# A nanobody against a Candidatus Uhrbacteria nucleotidyltransferase domain

The target is a polymerase beta nucleotidyltransferase domain-containing protein from Candidatus Uhrbacteria.

Target sequence: MIQQQYCEQIQDYVRRRFSLKETKAFVYGSSLRKDRFYDIDIGLTGAVNPTALARLREDFEEGNFPYKVDVVDFTSVDPTFKERIMSDAVLWLE

Starting nanobody, numbered sequentially along the chain: QVQLVESGGGLVQAGGSLRLSCAASGSNLRFIIAGWYRQAPGKQRELVAAILRHGPADYADSVKGRFTLSRDNAKNTVYLQMNSLKPEDTAVYYCNVNANAVYWGQGTQVTVSS

The predicted pose of the binder on its target:
Amino acid sequence: MIQQQYCEQIQDYVRRRFSLKETKAFVYGSSLRKDRFYDIDIGLTGAVNPTALARLREDFEEGNFPYKVDVVDFTSVDPTFKERIMSDAVLWLE
Amino acid sequence: QVQLVESGGGLVQAGGSLRLSCAASGSNLRFIIAGWYRQAPGKQRELVAAILRHGPADYADSVKGRFTLSRDNAKNTVYLQMNSLKPEDTAVYYCNVNANAVYWGQGTQVTVSS
Repeated sequence: MIQQQYCEQIQDYVRRRFSLKETKAFVYGSSLRKDRFYDIDIGLTGAVNPTALARLREDFEEGNFPYKVDVVDFTSVDPTFKERIMSDAVLWLE
Repeated sequence: QVQLVESGGGLVQAGGSLRLSCAASGSNLRFIIAGWYRQAPGKQRELVAAILRHGPADYADSVKGRFTLSRDNAKNTVYLQMNSLKPEDTAVYYCNVNANAVYWGQGTQVTVSS
């Protein structure tokens, strides 16, 4: 299960590229269910600018963060599948 | 330019099985979310099954227990094993992938005869 210090670091990455007033981030997927994981899945909602998203992905690839982070724009995910993911176990970042 | 290529559709009798596959052409694309949608004539496109990179798969209620979604990340390929097919499963099946962008396949026809 992902530890709070990594959640805080991820939110720092997100705020460098997005206004947290307009964009919300959440953790989903296996990092919420497994003790051992190598990948963290992050969903973004709200205002998701494609250039800012590309920059955020580059920041995770080039930074010192210890996990592979996959960032998905949930405004472009099918609404039915989005609803199923978000009604299950997700962790909203503050 | 990336294209998703679907295969495995066709005509099958009720109770039969088909295996659909979907692969990205010309690119080593990282599939984050992958799945299948279907659209029958006169109906809206509906989610059939979707899978996160490390599972589990999620299924529409109408196909649970009959369909199995799997992925081969090394081949950038997603599979839908469809067992115990019913005439109600007749539709065009579309692959959908979330990666660096959202991609859709052109669709493959599945026809289940009674």

Every structure and outcome here comes from computation, and none has been measured in an experiment.

## The CDR2 loop

Does the binder mutant p.Gly55Val bind the target better or worse than the starting design, the first incumbent?

Prediction: Much worse; modelled binding drops sharply. Binder Gly55, in CDR2, only grazes target Arg33, yet with valine there the nanobody has no reliable placement on the target. Glycine may permit a backbone turn or a close approach that a branched side chain cannot. The starting design stays.

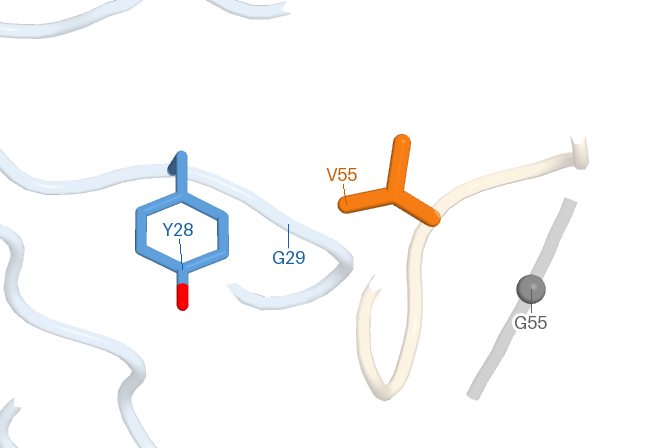
Binder p.Gly55Val near target Tyr28 and Gly29, with the old side chain gray, the new one orange and target residues blue, as in all the close-ups. In every panel, a dashed line is a polar contact in that particular model; the text counts only contacts that most of the models share.

True or false: compared with the incumbent, p.Leu52Met/p.His54Asn/p.Asp58Ile changes binding very little.

Prediction: False; predicted binding deteriorates greatly. In the incumbent's CDR2, Leu52 rests against target Tyr28 and Phe81, His54 hydrogen-bonds to target Asp39, and Asp58 forms a salt bridge with target Arg84. The mutant yields no dependable complex and is dropped. Isoleucine cannot keep the salt bridge and asparagine may not reach the acid, but the effects cannot be separated.

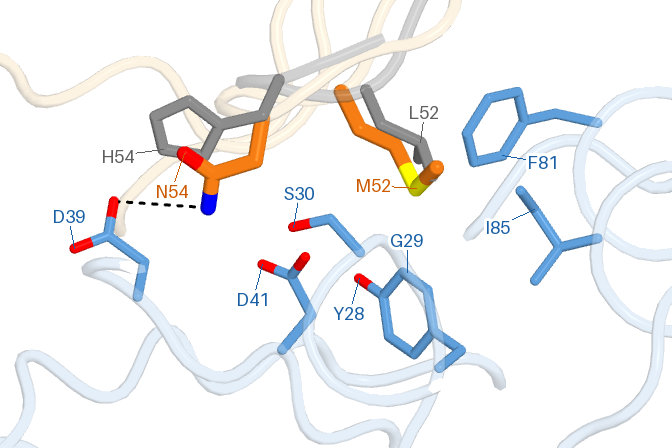
Binder p.Leu52Met/p.His54Asn, with target residues including Tyr28, Asp39 and Phe81.

How would p.Asp58Tyr change the interaction with the target?

Prediction: It is expected to strengthen it. Binder position 58 gives up its salt bridge to target Arg84, but tyrosine lies against target Phe81, Arg84 and Ile85 and hydrogen-bonds to target Asp88. Binder Leu52 also gains contact with target Ile85. A broad ring with a polar tip seems to suit this partly hydrophobic helix face better than a short acid. This mutant becomes the incumbent.

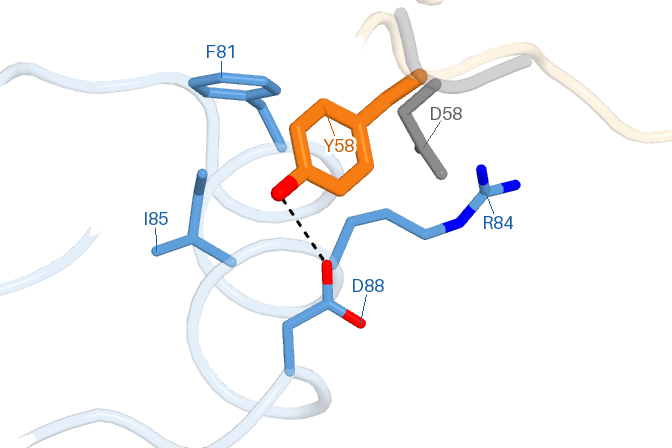
Binder p.Asp58Tyr with target Phe81, Arg84, Ile85 and Asp88.

## CDR1 and CDR3 alongside CDR2

Does p.Arg30Lys/p.Ile32Tyr/p.Val102Thr bind better or worse than the incumbent?

Prediction: Better; computed binding improves. In the binder's CDR1, Arg30 forms salt bridges with target Asp39 and Asp70 but sits against the like-charged target Lys68, while Ile32 contacts target Asp70 and Val72. Binder Val102, in CDR3, brushes target Ser76. None of the replacements holds a steady contact, and the nanobody shifts.

Binder Arg53 now pairs with target Asp70, and framework Leu47 gains a backbone hydrogen bond to target Thr80 and contact with target Arg84. Binder Ile33 leaves target Val72, and binder Leu52 leaves target Phe81 and Ile85. The benefit may come from this repositioning or from relief of charge repulsion, and no single mutation can be credited. All three are carried forward.

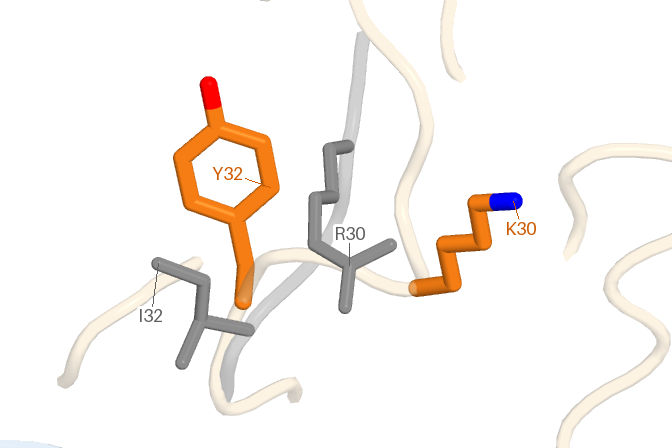
Binder p.Arg30Lys/p.Ile32Tyr, with the earlier binder superimposed on the mutant's pose and no target residue near enough to draw.

True or false: p.Leu52Arg/p.Tyr58Trp/p.Ala99Met leaves binding close to the incumbent's.

Prediction: False; modelled binding falls steeply. In the incumbent, Leu52 contacts target Tyr28, and Tyr58 now hydrogen-bonds to the backbone of target Gly29 while lying on target Arg84 and Ile85. Binder Ala99, in CDR3, nestles against target Val77 and Phe81, its backbone bonded to that of target Asp78. All three replacements are larger, so crowding may explain why no credible complex emerges. The incumbent stays.

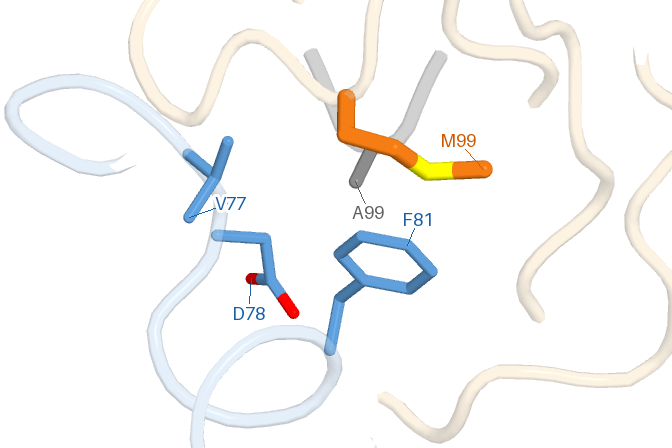
Binder p.Ala99Met with target Val77, Asp78 and Phe81.

## The CDR2 tip and its neighbours

How would p.Gly55Val change the interaction in the present incumbent?

Prediction: It is expected to weaken it greatly. Binder Gly55 now skims target Ser30, and valine again leaves the binding mode uncertain, so glycine is kept. The same result in two backgrounds suggests a constraint on loop shape or space.

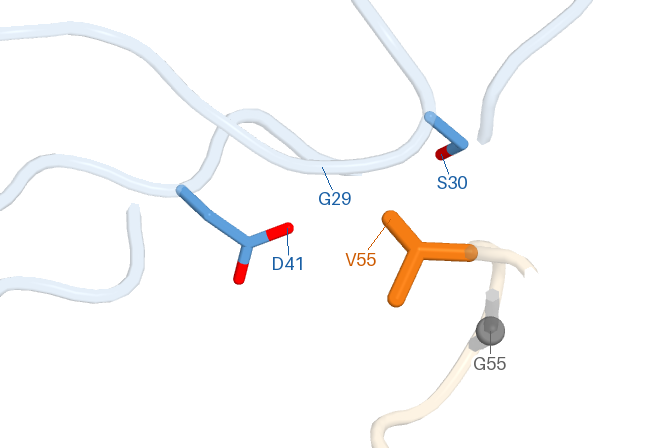
Binder p.Gly55Val overlaid on the earlier design's pose, with target Gly29, Ser30 and Asp41.

Does p.His54Gly bind better or worse than the incumbent?

Prediction: Far worse; predicted binding drops. Binder His54 both presses against target Asp39 and hydrogen-bonds to it. Glycine removes the side chain, and the mutant has no well-defined position on the target. This isolated mutation suggests that the contact matters, although a looser loop could contribute. Histidine is retained.

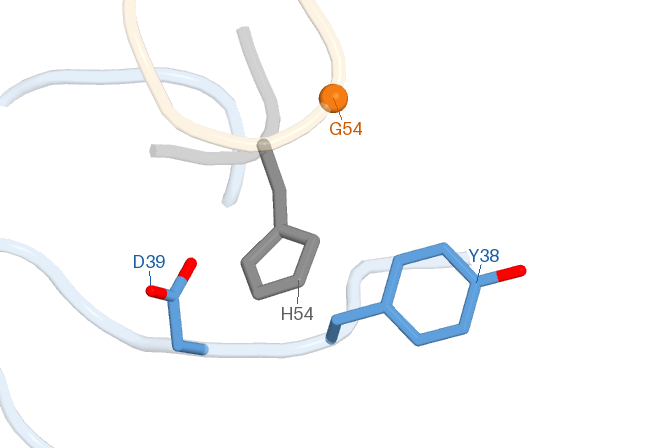
Binder p.His54Gly overlaid on the earlier design's pose, with target Tyr38 and Asp39.

True or false: p.Arg53Ser/p.Gly55Val/p.Tyr58Phe makes little difference to the incumbent's binding.

Prediction: False; computed binding deteriorates severely. Serine cannot replace the salt bridge from binder Arg53 to target Asp70, and phenylalanine lacks the hydroxyl that binder Tyr58 offers target Gly29. No trustworthy complex is found, and the mutant is set aside. Since p.Gly55Val is so damaging alone, the result says little about the other two mutations.

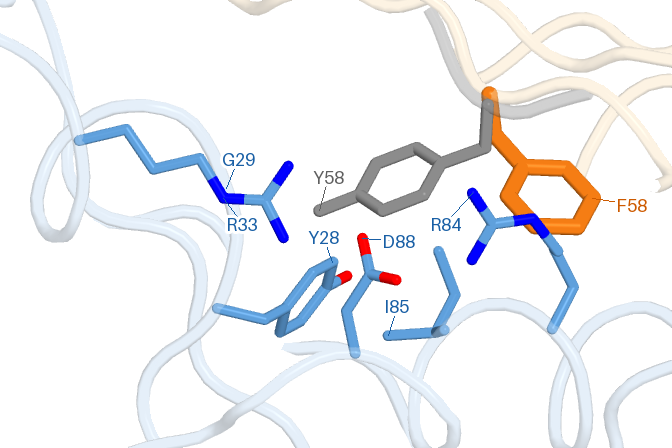
Binder p.Tyr58Phe overlaid on the earlier design's pose, with target residues including Gly29, Arg84 and Ile85.

How would p.Ile33Val/p.His54Gly/p.Tyr58Phe affect the interaction?

Prediction: It would weaken it greatly in the model. Binder Ile33, in CDR1, leans on target Phe81, and valine offers less hydrophobic surface. The groups that hydrogen-bond to target Asp39 and Gly29 also go, and the mutant cannot be placed reliably. Losing binder His54 could account for this by itself, so the value of the Tyr58 hydroxyl remains open. The incumbent stands.

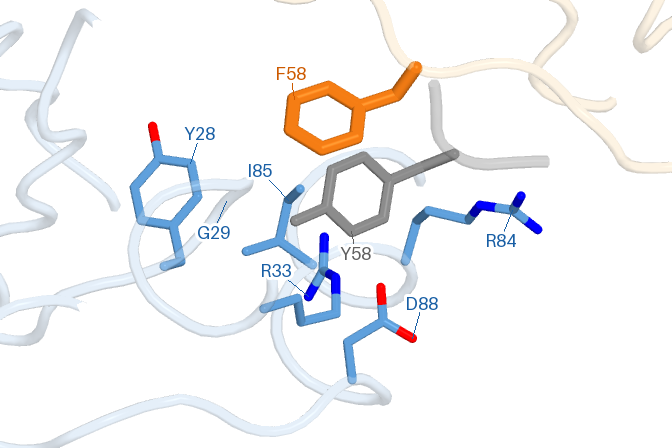
Binder p.Tyr58Phe with target residues including Gly29, Arg84, Ile85 and Asp88.

## The CDR3 edge

Does p.Thr102Ser bind better or worse than the incumbent?

Prediction: Much worse; expected binding drops heavily. Binder Thr102 has no stable contact with the target, yet removing its methyl group leaves no convincing complex. The contacts do not explain this result. The incumbent keeps threonine.

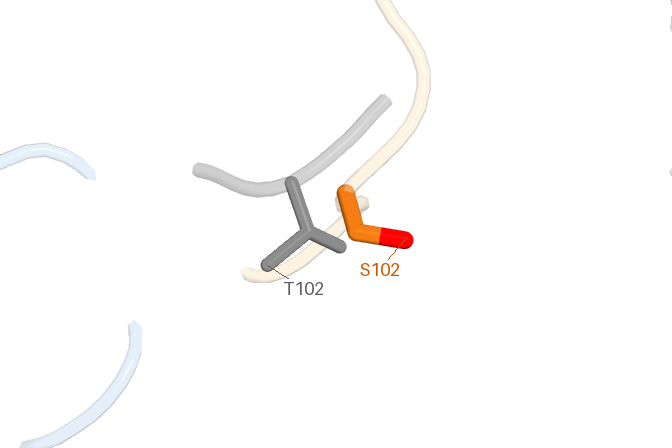
Binder p.Thr102Ser overlaid on the earlier design's pose, with no target residue near enough to draw.

## Between the target's acidic strand and helix

True or false: p.His54Lys/p.Gly55Met/p.Ala99Tyr binds much as the incumbent does.

Prediction: False; predicted binding is far weaker. The nanobody shifts, and its Lys54 forms salt bridges with target Asp39 and Asp41 in place of histidine's hydrogen bond. Binder Met55 only brushes target Tyr28, Gly29 and Asp88. Binder Tyr99 grazes target Arg57, forfeiting alanine's fit against target Val77 and Phe81 and its backbone bond to target Asp78.

Elsewhere, binder Leu47 loses its bond to target Thr80 and its contact with target Arg84, and binder Pro56 leaves target Gly29. Binder Lys30 and Tyr32 reach target Asp70, though the lysine also nears the positive target Lys68. New charge pairs apparently do not repay the lost fit, and the mutant is discarded.

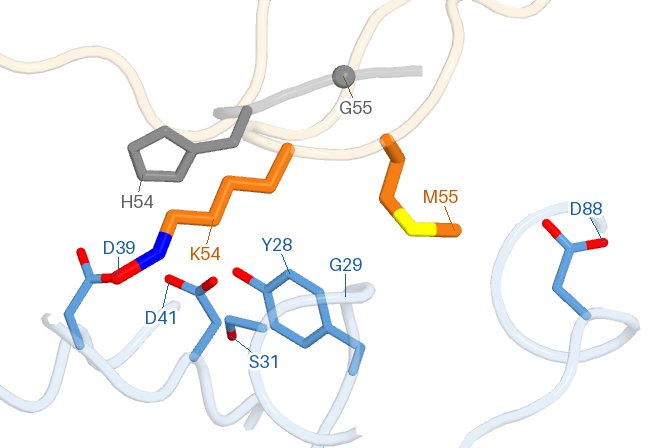
Binder p.His54Lys/p.Gly55Met, with the earlier binder superimposed on the mutant's pose and target residues including Tyr28, Asp39 and Asp41.

How would p.Leu52Tyr/p.Tyr58His/p.Tyr59Phe change the interaction?

Prediction: It is expected to weaken it sharply. These CDR2 mutations add bulk beside target Tyr28 and put a smaller, more polar ring against target Arg84 and Ile85. Binder Tyr59 bonds to target Arg84 through its backbone, which phenylalanine could in principle also do. With no secure model of the mutant complex, the cause is unresolved. The incumbent remains.

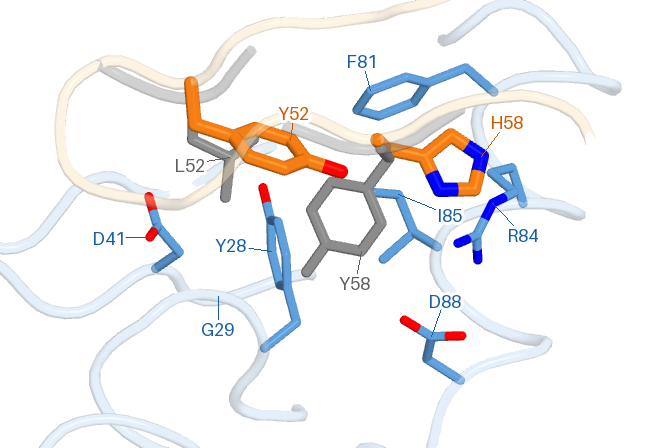
Binder p.Leu52Tyr/p.Tyr58His overlaid on the earlier design's pose, with target residues including Tyr28, Arg84 and Ile85.

Does p.Gly55Asp/p.Pro56Leu/p.Tyr58Asn bind better or worse than the incumbent?

Prediction: Far worse; modelled binding drops. Binder Gly55 and Pro56 lie at a target loop, with the proline against target Gly29 and Ser30. Replacing both probably reshapes the CDR2 turn, while asparagine lacks the ring that covers target Arg84 and Ile85. No clear binding mode results, and none of the mutations is kept.

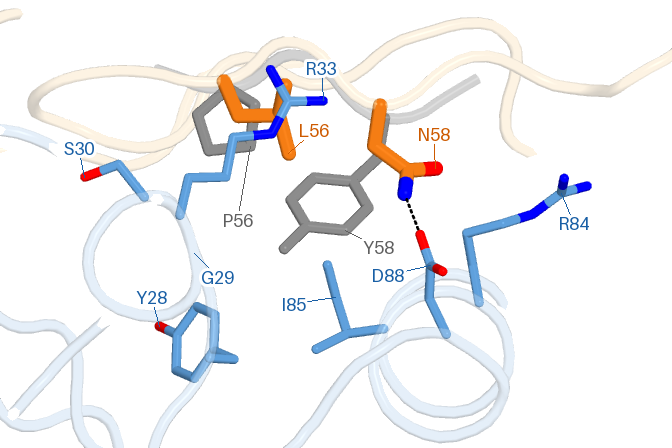
Binder p.Pro56Leu/p.Tyr58Asn with target residues including Gly29, Ser30, Arg84 and Ile85.

True or false: relative to the incumbent, p.Lys30Arg/p.His54Arg/p.Ala57Pro hardly alters binding.

Prediction: False; computed binding deteriorates greatly. Binder Lys30 and Ala57 have no lasting target contacts, whereas His54 engages target Asp39. Arginine may be too long for histidine's site despite its complementary charge, and proline may strain CDR2. Both ideas are tentative because the mutant's placement is uncertain. The incumbent is unchanged.

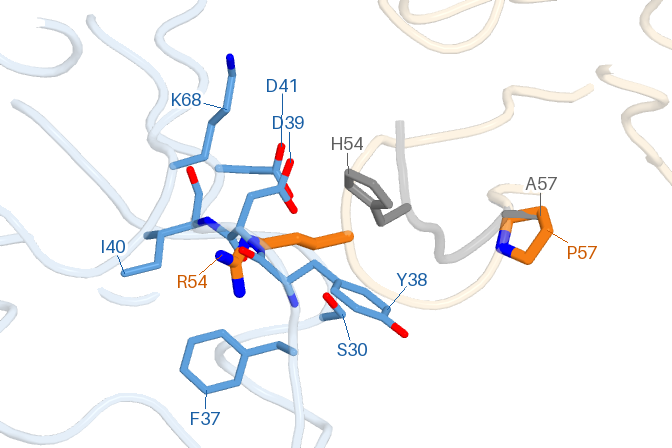
Binder p.His54Arg/p.Ala57Pro overlaid on the earlier design's pose, with target residues including Ser30, Asp39 and Asp41.

What would p.Ile33Phe/p.Leu52Phe/p.Pro56Glu do to the interaction?

Prediction: It is expected to weaken it severely. Binder Ile33 and Leu52 already meet target Phe81 and Tyr28, respectively, so larger rings may not fit. Glutamate replaces the rigid proline beside target Gly29 and Ser30 and adds negative charge near an acidic surface. Any of these could explain the lack of a dependable complex. The incumbent stays.

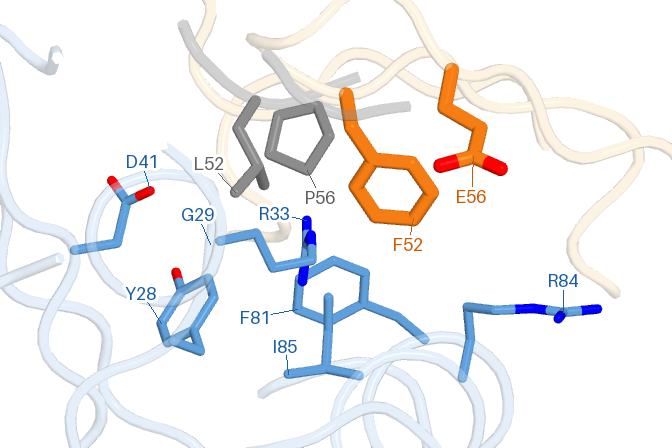
Binder p.Leu52Phe/p.Pro56Glu with target residues including Tyr28, Gly29, Asp41 and Phe81.

## CDR3 and the loop around target Ser76

Does p.Phe31Ile/p.Asn98Gln/p.Thr102Asn bind better or worse than the incumbent?

Prediction: Better; predicted binding improves. In the binder's CDR3, Asn98 only grazes target Val77, whereas the longer Gln98 hydrogen-bonds to target Ser76 and rests against both residues. Binder Asn102 lightly touches the same loop, and CDR1 position 31 has no steady contact before or after.

Binder Tyr32 gains a hydrogen bond to target Arg57 and settles against it and target Asp70. In exchange, binder Leu47 lets go of target Thr80, and binder Tyr58 loses its bond to target Gly29. Glutamine's extra reach plausibly helps, but its contribution is not isolated. All three mutations are kept.

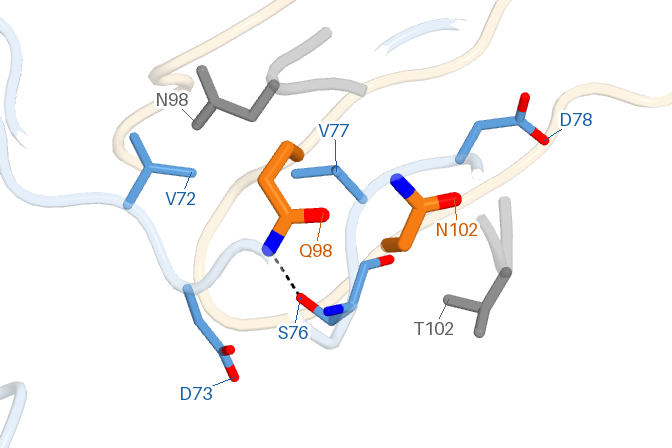
Binder p.Asn98Gln/p.Thr102Asn with target residues including Ser76, Val77 and Asp78.

## The whole interface

The best design carries p.Arg30Lys/p.Phe31Ile/p.Ile32Tyr/p.Asp58Tyr/p.Asn98Gln/p.Val102Asn. Its interface is modelled with confidence, and it is predicted to bind far better than the starting design.

Final sequence: QVQLVESGGGLVQAGGSLRLSCAASGSNLKIYIAGWYRQAPGKQRELVAAILRHGPAYYADSVKGRFTLSRDNAKNTVYLQMNSLKPEDTAVYYCNVQANANYWGQGTQVTVSS

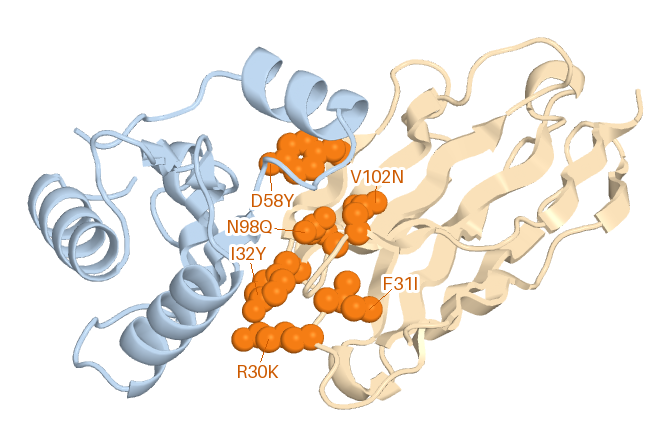
The final complex, with the target pale blue, the binder pale orange and side chains that differ from the start as orange spheres.

The predictions favor a binder that covers the target helix bearing Phe81, Arg84 and Ile85. Tyrosine at binder position 58 is the only gain shown by a lone mutation, and its ring packing persists while its hydrogen bonds come and go. Aliphatic side chains complete the patch, with binder Ile33, Leu47 and Ala50 on target Phe81 and binder Leu52 on target Tyr28.

At the acidic strands, the favored design pairs binder His54 with target Asp39 and binder Arg53 with target Asp70. Around this core, it uses side chains that combine packing with hydrogen bonding: binder Tyr32 at target Arg57, framework Tyr37 at target Asp78, and binder Gln98 at target Ser76.

In the binder, the predictions most clearly disfavor valine at 55, glycine at 54 and, for no evident reason, serine at 102. Combined mutations give weaker grounds for keeping Pro56, avoiding extra bulk at 33, 52 and 99, and avoiding long basic side chains at 54. Overall, the models favor preserving the CDR2 turn and its close fit over adding salt bridges.